Researcher: The target is a DUF4258 domain-containing protein from Bacteria.
Target sequence: MEIAISVTGVPIRLTYERWYHITENHDDLASCFHEVLEAVEKPDVVVRGNSGSYKAARNYGKKKWMVAVYREISKTDGFVITAYFLPTKPKGEVPWQRH
Starting binder sequence: MKKYTLEEAREIVERMLEEALKNGGSYSGYDVGARFINILKRMPDKEDARKMLREMRELLKKFDPEFRAFAEEILDDYESVLDEEQ

A model of the two together, with the target as the first chain:
Amino acid sequence: MEIAISVTGVPIRLTYERWYHITENHDDLASCFHEVLEAVEKPDVVVRGNSGSYKAARNYGKKKWMVAVYREISKTDGFVITAYFLPTKPKGEVPWQRH
Amino acid sequence: MKKYTLEEAREIVERMLEEALKNGGSYSGYDVGARFINILKRMPDKEDARKMLREMRELLKKFDPEFRAFAEEILDDYESVLDEEQ
């Protein structure tokens, strides 16, 4: 299990069990475990998701945005729900953006 | 990377949703949504991808509203990509 600290200071868990589920759905992510954690910890933008989820998005090249979907359960605990690459930045309300 | 026709995409989606319905506790709406956009990314015909996306939304109506909302959140991300590529 590894932890990334969100932009609001919350520890976000990514378990190896969760990682196996994520990679079953996205073969383009198979070697990107650390990039998912890096997107959570050092995103270019965080976009608000449904029902209290957030999308931490980090650019890794032309038309290559890592999106990590995570939830903060409390101020001291959260977890990565899923991840995927998008060719563009995810849309929605932006509570946080890197300068 | 393997490319999908519309018919191939439909077959993969059907099998995946049958598994999700049987094993409800093993899948979340976010997991299904992420799988869906992986399928859509492999459809080179964008009109087919838009049609498959509409069919995915219809199929999600069989699931409870919270599950559907989570899956559709992820589909919305990819629909935005399709809309911007014209």
């Amino acid at each position: 299990m590894e932890i990334a600290i969100s932009v609001t200071g919350v520890p976000i868990r990514l378990t190896y069990e969760r990682w196996y589920h994520i990679t079953e759905n996205h073969d383009d992510l198979a070697s990107c475990f650390h990039e998912v954690l890096e997107a959570v910890e050092k995103p270019d933008v965080v976009v608000r998701g449904n029902s209290g989820s957030y999308k931490a998005a980090r650019n890794y090249g032309k038309k290559k945005w890592m999106v990590a979907v995570y939830r903060e359960i409390s101020k001291t605990d959260g977890f990565v729900i899923t991840a995927y690459f998008l060719p563009t930045k995810p849309k929605g309300e932006v509570p946080w953006q890197r300068h | 990377m393997k490319k999908y026709t519309l018919e191939e995409a439909r077959e993969i989606v059907e099998r995946m949703l049958e598994e999700a319905l049987k094993n409800g506790g093993s899948y979340s709406g976010y997991d299904v949504g992420a799988r869906f956009i992986n399928i859509l990314k492999r459809m080179p015909d964008k009109e087919d991808a838009r049609k498959m996306l509409r069919e995915m939304r219809e199929l999600l109506k069989k699931f409870d509203p919270e599950f559907r909302a989570f899956a559709e959140e992820i589909l919305d991300d990819y629909e935005s990509v399709l809309d911007e590529e014209q």

Modeller: Everything here comes from computation: no binder was made or tested, and every effect on binding is a prediction.

Researcher: The first step changes two residues on helix 4 of the binder, Ala69Arg and Ile74Tyr. If both were made, would binding to the target suffer?

Modeller: Yes, binding is predicted to suffer, so the starting design remains the parent. There, Ala69 makes a backbone hydrogen bond to target Asn50, and Ile74 packs against target Tyr84. With both mutations, the model no longer settles on a way for the binder to dock. Both new side chains are much bulkier, and crowding is a plausible cause, though the pair can't be separated.

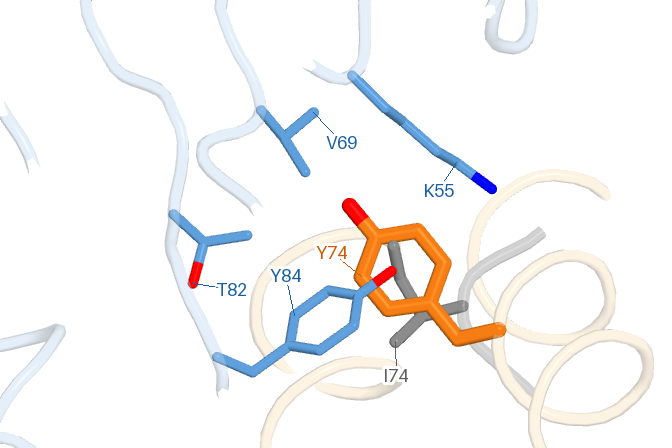
Ile74Tyr, with the old side chain in gray, the new one in orange and target residues Lys55, Val69, Thr82 and Tyr84 in blue. The close-ups each come from a single predicted structure, whose polar contacts are dashed; a bond that most other predictions lack is treated as absent in the text.

Researcher: Next come Ala34Glu on helix 2 and Glu84Gly near the end of helix 4. Do they weaken or strengthen the binder's grip on the target?

Modeller: They weaken it, by prediction, and the parent stays. Ala34 has a backbone hydrogen bond to target His26. Glu34 instead packs on target Asn25, His26 and Thr82, and hydrogen-bonds to Thr82. At the other site, Glu84 forms a salt bridge with target Lys91, and Gly84 makes no lasting contact. Binder Arg42 also loses its salt bridge with target Asp27. Glycine has no side chain to replace the lost charge pair, which may contribute, but the step doesn't show which mutation does the harm.

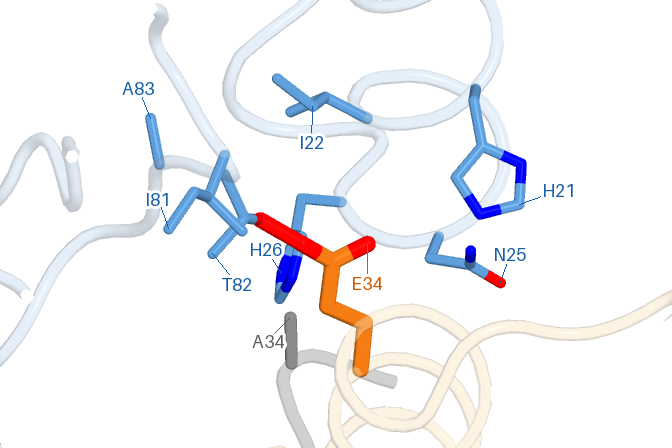
Ala34Glu, shown with target residues including Asn25, His26 and Thr82.

Researcher: Glu73Asp, in the middle of helix 4, shortens an acidic side chain by one carbon. Could it boost binding?

Modeller: Yes, it likely boosts binding, and Asp73 enters the parent. Glu73 packs on target Gly49, Asn50 and Lys55, hydrogen-bonds to Asn50's side chain and backbone, and forms a salt bridge with Lys55. Asp73 keeps that salt bridge, the bond to Asn50's backbone and the packing on Gly49 and Asn50, and its own backbone now bonds to Lys55. The shorter acid probably fits this spot better while keeping its charge. Elsewhere, Glu66 gains a salt bridge with target Arg71 and Phe70 packs on target Ile81, while Arg42 loses Asp27.

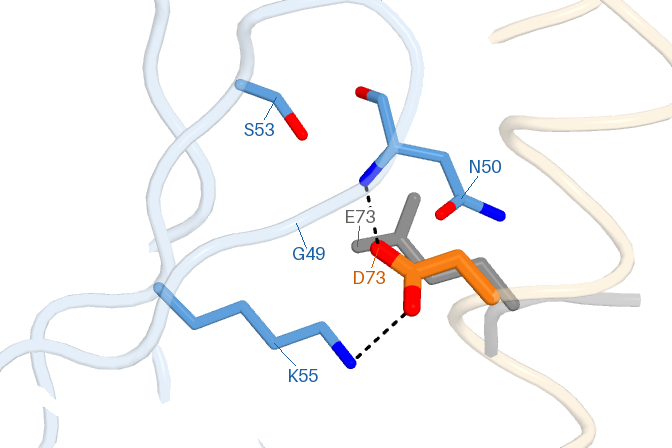
Glu73Asp, beside target residues Gly49, Asn50, Ser53 and Lys55.

Researcher: With Asp73 in place, Asp31Glu on helix 2 is paired with Phe70Leu on helix 4. Is this a gain-of-affinity change?

Modeller: No, predicted affinity is essentially unchanged, so neither mutation is kept. Asp31 pairs with target Arg18 and packs on target His21; Glu31 does both and adds a hydrogen bond to His21. Phe70 packs on target Ile81, whereas Leu70 packs on target Asn50. Tyr30 gains contacts with target Asn50, Ser53 and Val69, but Glu66 loses Arg71. Keeping the acid's charge beside Arg18 probably helps explain the small effect.

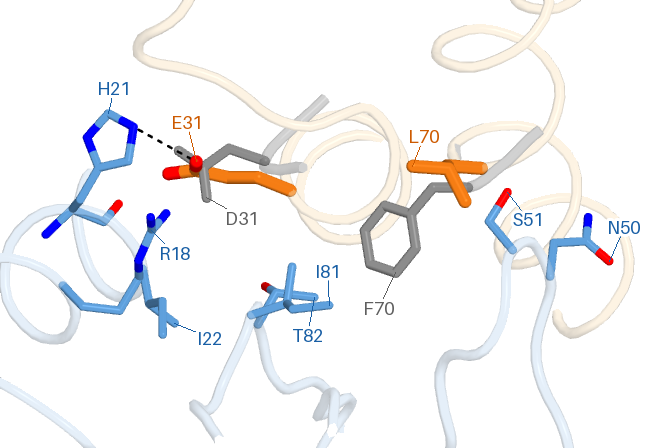
Asp31Glu and Phe70Leu, with target residues including Arg18, His21, Asn50 and Ile81.

Researcher: A broader step combines Ala34Thr and Arg35His on helix 2 with Ile74Asn and Asp77Phe on helix 4. If all four were made, would binding suffer?

Modeller: Yes, severely, according to the prediction, and the parent is unchanged. In it, Ala34 and Ile74 pack on target Tyr84, and Arg35 pairs with target Glu24. Asp77 forms a salt bridge with target Lys55, hydrogen-bonds to Tyr84 and packs on Lys55 and Leu86. The four-way variant has no reliable docked arrangement. Phenylalanine can't replace aspartate's charge opposite Lys55, a likely contributor, but no single mutation can be blamed.

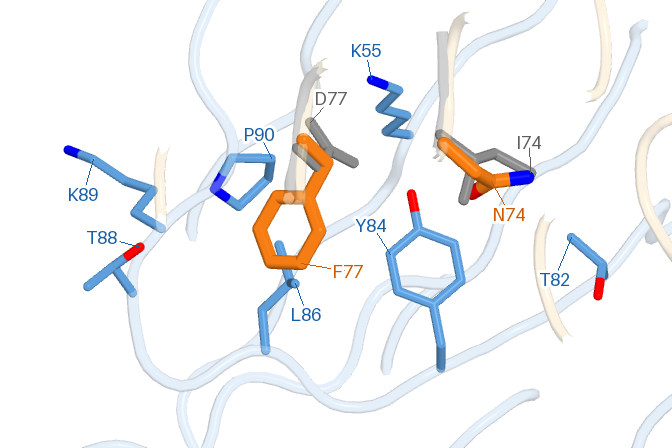
Asp77Phe and Ile74Asn, laid onto the earlier design's pose, near target residues including Lys55, Tyr84 and Leu86.

Researcher: What about Tyr30Glu, Ile37Val and Arg42Tyr on helix 2, together with Ala69Ser on helix 4? Do they weaken or strengthen the grip?

Modeller: Neither; the predicted grip is about the same, and the parent stands. Tyr30 packs on target Ile81. Glu30 still does, and adds a salt bridge with target Arg71, a sensible pairing of opposite charges. Val37 loses Ile37's packing on target Tyr84. Arg42 has no steady contact in the parent, and Tyr42 only grazes target Asp28. Ser69 keeps the backbone bond to target Asn50 and adds one from its side chain. Elsewhere, Glu66 loses Arg71, and Phe70 shifts from Ile81 to Asn50. Gains and losses may offset each other.

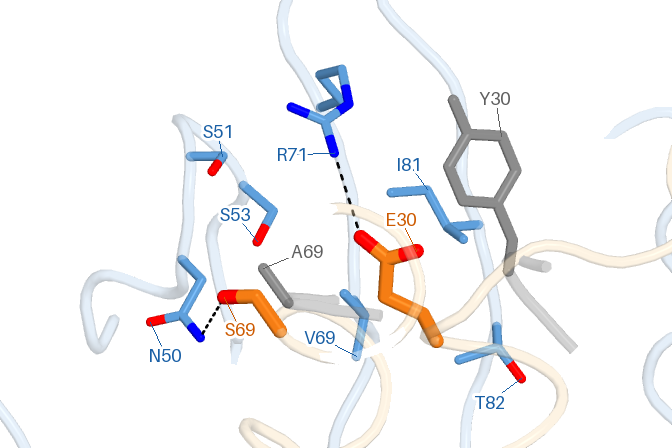
Tyr30Glu and Ala69Ser, with target residues including Asn50, Arg71 and Ile81.

Researcher: Now Lys41Met on helix 2 joins Asp73Glu, Asp77Thr and Glu85Lys on helix 4. Could this set boost binding?

Modeller: No, it likely reduces binding greatly, so the parent is retained. Lys41 hydrogen-bonds to the backbone of target Phe85. Asp73 and Asp77 both form salt bridges with target Lys55, and Glu85 only brushes target Pro87. The mutated binder can't be placed with confidence. Threonine leaves Lys55 without one of its two acidic partners, which may matter, but the other three changes cloud the picture.

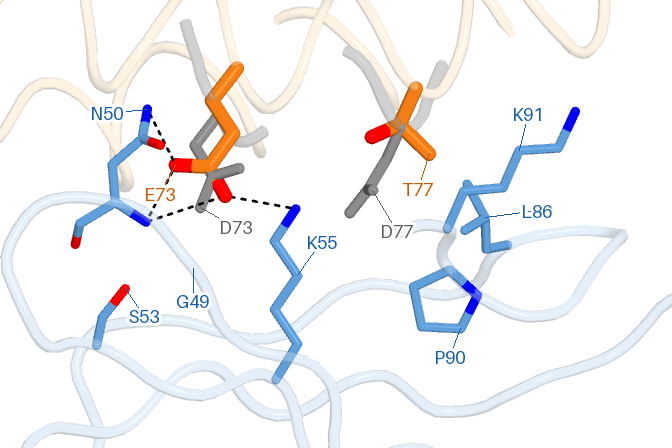
Asp73Glu and Asp77Thr, with target residues including Asn50, Lys55 and Leu86.

Researcher: The next set is Ala34Val on helix 2, with Ile74Leu, Asp77Asn and Glu85Lys on helix 4. Is it a gain-of-affinity combination?

Modeller: No, predicted affinity falls sharply, and the parent carries on. Ala34 and Ile74 both pack on target Tyr84, Asp77 holds Lys55 and Tyr84, and Glu85 lies at the edge near Pro87. Once again, no dependable interface is predicted. Asparagine is close to aspartate in size but lacks its charge, so a weakened hold on Lys55 is one possible reason among four mutations.

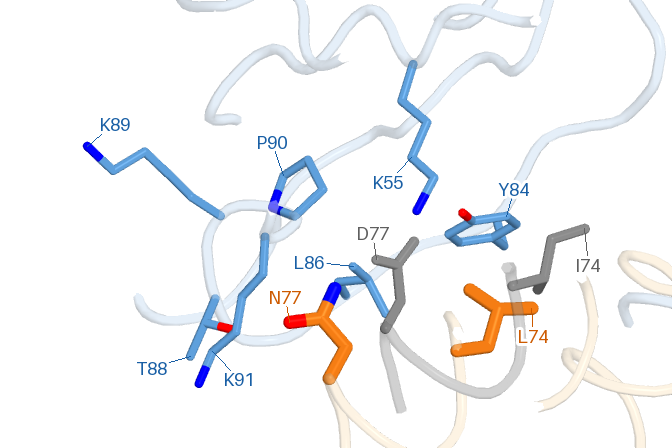
Asp77Asn and Ile74Leu, near target residues including Lys55, Tyr84 and Leu86.

Researcher: Toward the end of helix 4, consider Ser80Asn and Glu84Lys. If they were made, would binding suffer?

Modeller: No, it is predicted to hold steady, and the parent doesn't change. Ser80 just reaches target Lys91, while Asn80 packs on it. Glu84 has a salt bridge with Lys91; Lys84 gives that up and packs on target Thr88. Glu66 also loses Arg71. The new packing may compensate for the lost charge pair.

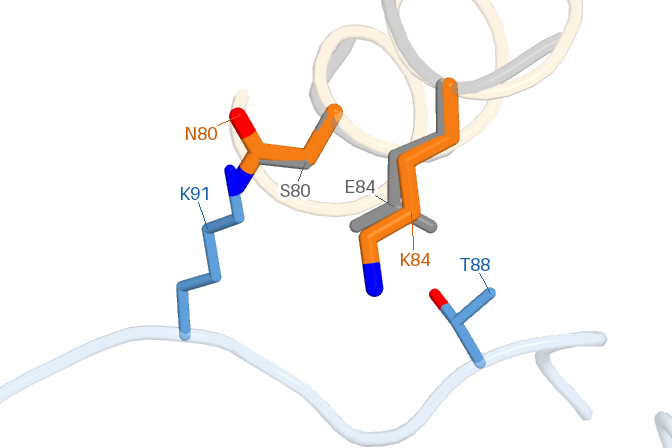
Glu84Lys and Ser80Asn, beside target residues Thr88 and Lys91.

Researcher: Then Arg35Gln and Asn38Phe on helix 2 are combined with Phe70Leu and Asp77Ser on helix 4. Do they weaken or strengthen the grip?

Modeller: They weaken it drastically, by prediction, leaving the parent as it was. Arg35 pairs with target Glu24, Asn38 packs on target His26, Phe70 packs on Ile81, and Asp77 binds Lys55 and Tyr84. With all four replaced, the docked position becomes uncertain. Two charged residues that pair with the target become neutral, a reasonable suspicion but not an isolated cause.

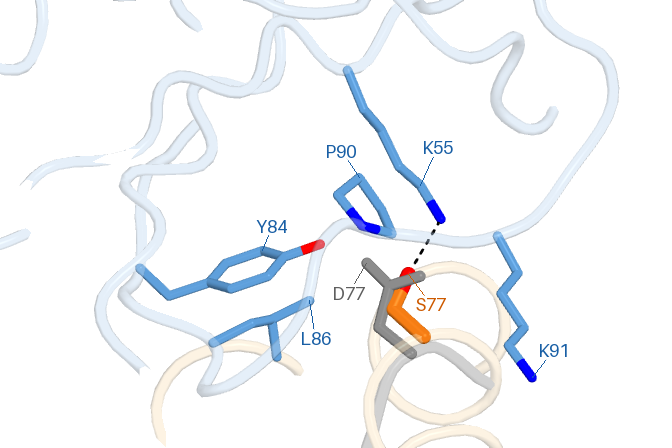
Asp77Ser, with target residues Lys55, Tyr84, Leu86, Pro90 and Lys91.

Researcher: Glu84Gln is a single mutation that removes a charge but nearly keeps the shape. Could it boost binding?

Modeller: No, binding likely stays level, so Glu84 remains in the parent. The salt bridge with target Lys91 disappears, and Gln84 only skims Thr88 and Lys91. Meanwhile Arg35 gains contacts with target His21 and His26, and Arg42 pairs with Asp27. Being alone, this mutation suggests that the charge pair at Lys91 is dispensable.

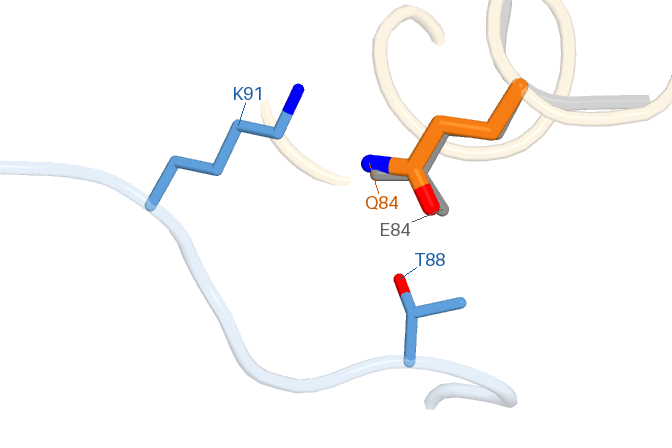
Glu84Gln, with target residues Thr88 and Lys91.

Researcher: Ile74Val and Asp77Gln sit one helical turn apart on helix 4. Is the pair a gain of affinity?

Modeller: No, it is predicted to reduce affinity, and the parent is kept. Val74 still packs on target Tyr84, as Ile74 does. Gln77 keeps packing on Leu86 and adds contacts with Pro90 and Lys91's backbone, but loses the salt bridge with Lys55 and the hydrogen bond to Tyr84. Asp73 also loses its backbone bond to Lys55. Neutral glutamine can't replace the charge pairing, the likelier cause given Val74's preserved contact.

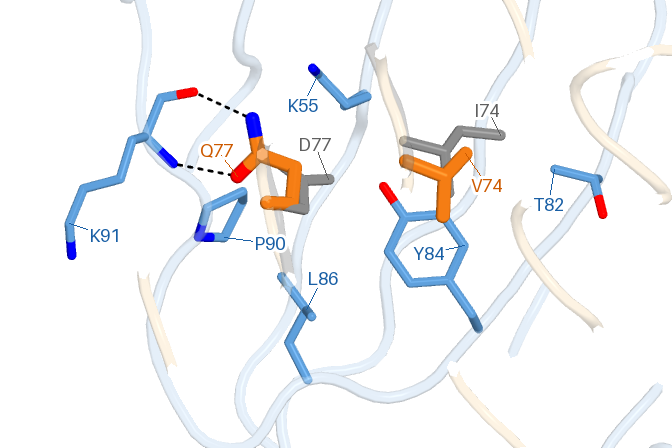
Asp77Gln and Ile74Val, with target residues including Lys55, Tyr84, Leu86 and Lys91.

Researcher: Asp31Ser and Ala34Asn both lie on helix 2. If they were made, would binding suffer?

Modeller: No, it is expected to hold steady, with no change of parent. Ser31 loses Asp31's contacts with target Arg18 and His21. Asn34, however, hydrogen-bonds to His26, Thr82 and the backbone of Ala83, and still packs on Tyr84. Polar asparagine may make up for what serine gives away.

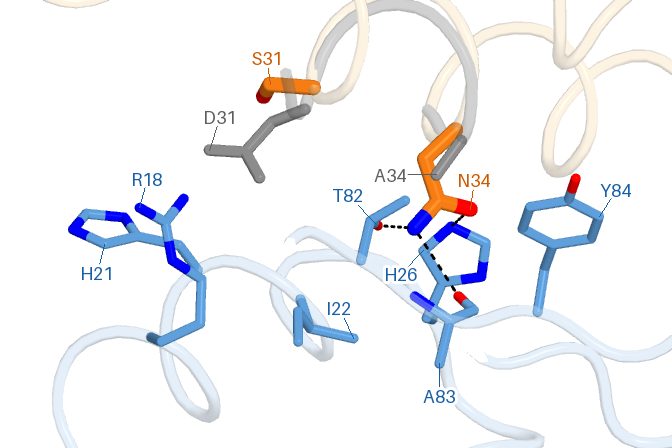
Ala34Asn and Asp31Ser, near target residues including Arg18, His21, His26 and Thr82.

Researcher: Also on helix 2, do Tyr30Val and Arg42Tyr weaken or strengthen the grip?

Modeller: They weaken it, the model predicts, and the parent persists. Val30 packs on target Ile81, as Tyr30 does, and also on Thr82. Tyr42 hydrogen-bonds to Asp27, and binder Lys2 gains a salt bridge with that same residue. Phe70 loses Ile81. Valine is smaller and lacks tyrosine's hydroxyl, but the listed contacts don't clearly explain the decline.

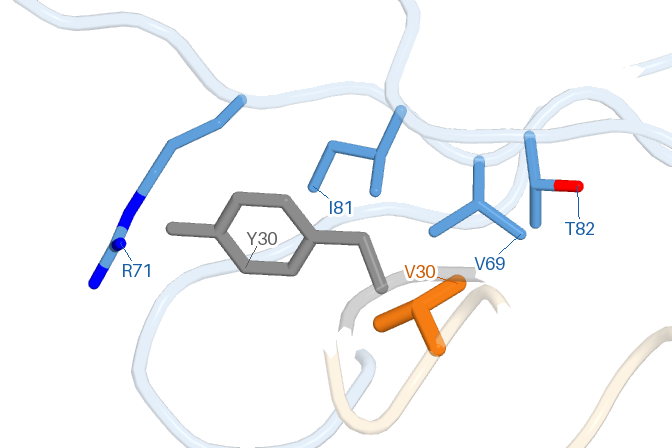
Tyr30Val, with target residues Val69, Arg71, Ile81 and Thr82.

Researcher: Glu66Leu and Asp77Thr remove two acids from helix 4. Could that boost binding?

Modeller: No, it likely cuts binding heavily, so both acids stay in the parent. Glu66 has a salt bridge with target Arg71, and Asp77 has one with Lys55 plus its contacts with Tyr84 and Leu86. Without them, the model finds no trustworthy docking. Losing two opposite-charge pairs is the natural suspect, though their shares are unknown.

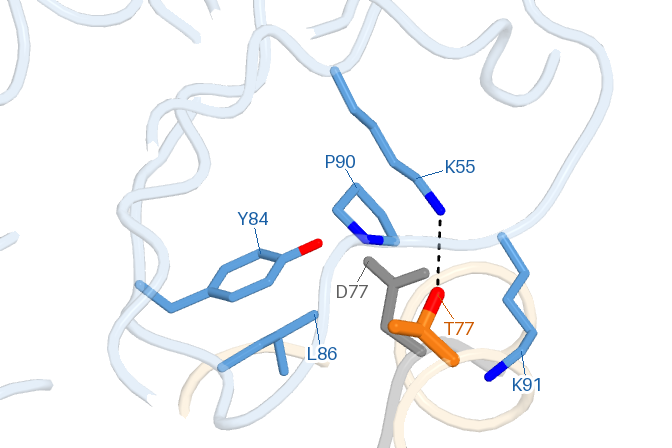
Asp77Thr, beside target residues including Lys55, Tyr84 and Leu86.

Researcher: Val81Leu adds just one carbon near the end of helix 4. Is it a gain-of-affinity substitution?

Modeller: No, it greatly reduces predicted affinity, and Val81 stays in the parent. Val81 packs on target Leu86 and Pro87; Leu81 packs on Pro87 and Thr88. Glu66 loses Arg71 and Phe70 loses Ile81, although Tyr30 and Arg42 gain contacts. The longer side chain may fit poorly here, but the contacts alone don't account for so large a drop.

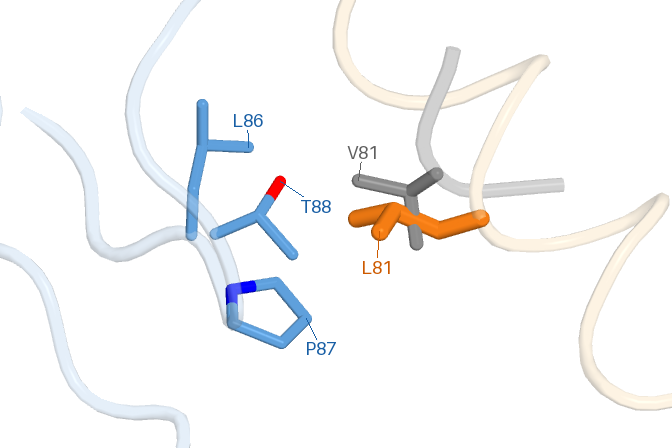
Val81Leu, with target residues Leu86, Pro87 and Thr88.

Researcher: Phe70Asp and Ile74Val are the next helix 4 pair. If both were made, would binding suffer?

Modeller: No, binding is predicted to improve greatly, and both mutations join Asp73 in the parent. Phe70 packs on target Ile81; Asp70 lightly touches Asn50 and Ser51. Val74 keeps the packing on Tyr84. Tyr30 gains Asn50's backbone and Val69, and Arg35 gains His21's backbone. Against that, Glu66 loses Arg71, and Asp73 loses two hydrogen bonds. A polar side chain may suit Asn50 and Ser51 better than phenylalanine, but the credit can't be divided.

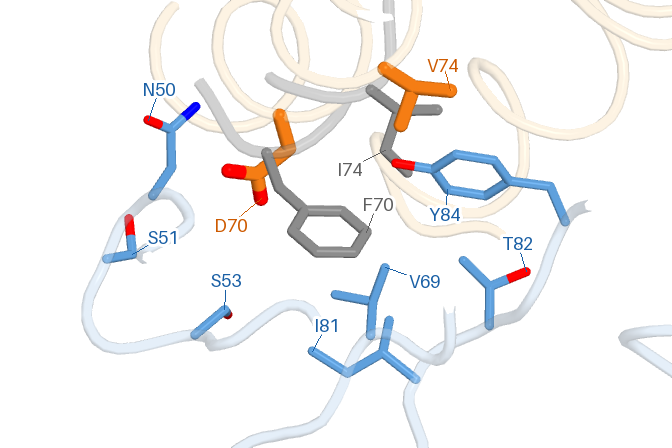
Phe70Asp and Ile74Val, near target residues including Asn50, Ser51, Ile81 and Tyr84.

Researcher: From that new parent, take Ser26Leu in a loop and Ala69Gly on helix 4. Do they weaken or strengthen the grip?

Modeller: Neither, by prediction; the parent is unaltered. Ser26 merely grazes target His21, while Leu26 makes a backbone hydrogen bond to it. Gly69 loses Ala69's backbone bond to Asn50, but Asp70 and Asp73 each gain a hydrogen bond there. Arg35 no longer packs on Glu24. The new bonds to Asn50 may cover the lost one.

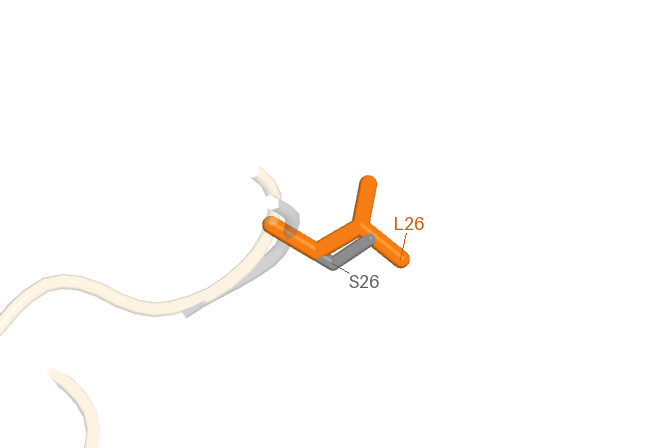
Ser26Leu, with no target residue close enough to be drawn.

Researcher: Another step joins Glu19Gln and Asn23Glu on helix 1, Asp31Met on helix 2 and Lys46Val on helix 3. Could it boost binding?

Modeller: Yes, it likely boosts binding, and all four enter the parent. Glu19 sits near target Glu24, a like charge, and neutral Gln19 removes that probable repulsion. Met31 trades Asp31's salt bridge with Arg18 and hydrogen bond to His21 for packing on both. Positions 23 and 46 have no steady target contact before or after. Elsewhere, Met16 packs on Asn25, Asp73 regains its backbone bond to Lys55, and Glu84 packs on Thr88, while Arg35 loses packing on Glu24. The benefit belongs to the set.

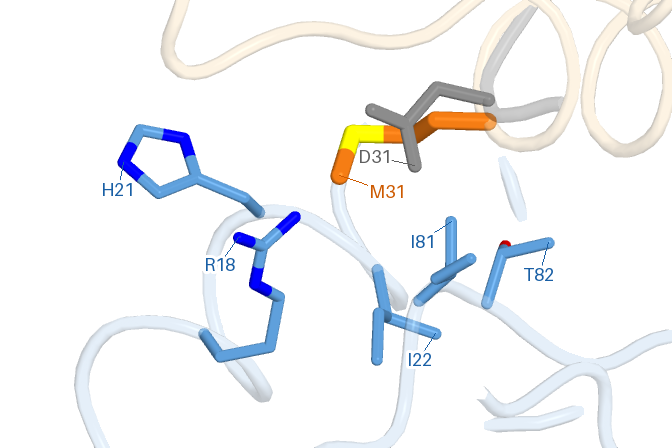
Asp31Met, with target residues including Arg18, His21 and Ile22.

Researcher: Which design is best overall?

Modeller: This last parent, predicted to be far better than the start. It carries Glu19Gln, Asn23Glu, Asp31Met, Lys46Val, Phe70Asp, Glu73Asp and Ile74Val.
Final binder sequence: MKKYTLEEAREIVERMLEQALKEGGSYSGYMVGARFINILKRMPDVEDARKMLREMRELLKKFDPEFRADAEDVLDDYESVLDEEQ

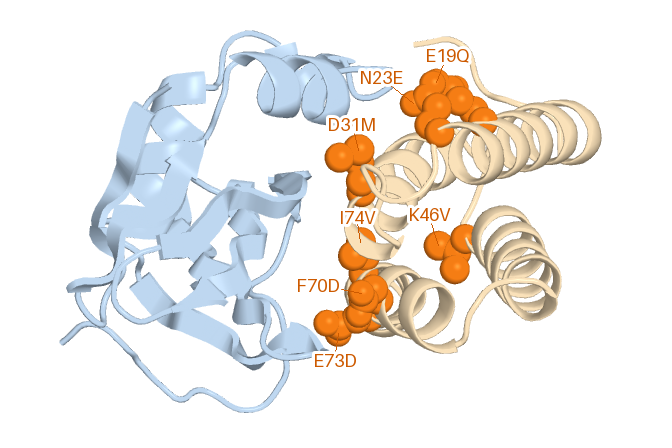
The whole final complex, with the target in pale blue, the binder in pale orange and the side chains that differ from the start as orange spheres.

Researcher: What does this target want from a binder?

Modeller: The predictions favor helices 2 and 4 as the carriers of the interface. On helix 4, they favor acids facing target Lys55. Asp73 beats glutamate in a clean comparison. Asp77 looks worth keeping: all six steps that replace it lose, though always with other mutations. Position 74 favors a modest aliphatic side chain against Tyr84; valine appears in the best design, while tyrosine, asparagine and leucine occur only in losing combinations. Val81 should stay, since leucine alone is costly.

Position 69 seems to favor something small: serine and glycine sit in level steps, arginine in a losing one. Aspartate at 70 belongs to a strong pair, but its own share is unknown. Glu84 is more negotiable, as glutamine alone holds level.

On helix 2, Tyr30 is a sound choice near Ile81, though glutamate is tolerated in one combination. Position 31 accepts acids, serine or methionine in the company tested. Ala34 is the cautious choice; asparagine holds level in one pair, while glutamate, threonine and valine appear in losing sets. Lys41, opposite Asp28, and Arg35, opposite Glu24, offer matching charges, but no step tests either alone. What to avoid, then, is neutralizing the acids that face Lys55, adding bulk at 69 or 81, and placing like charge beside Glu24; that last point is only an inference from a combined step.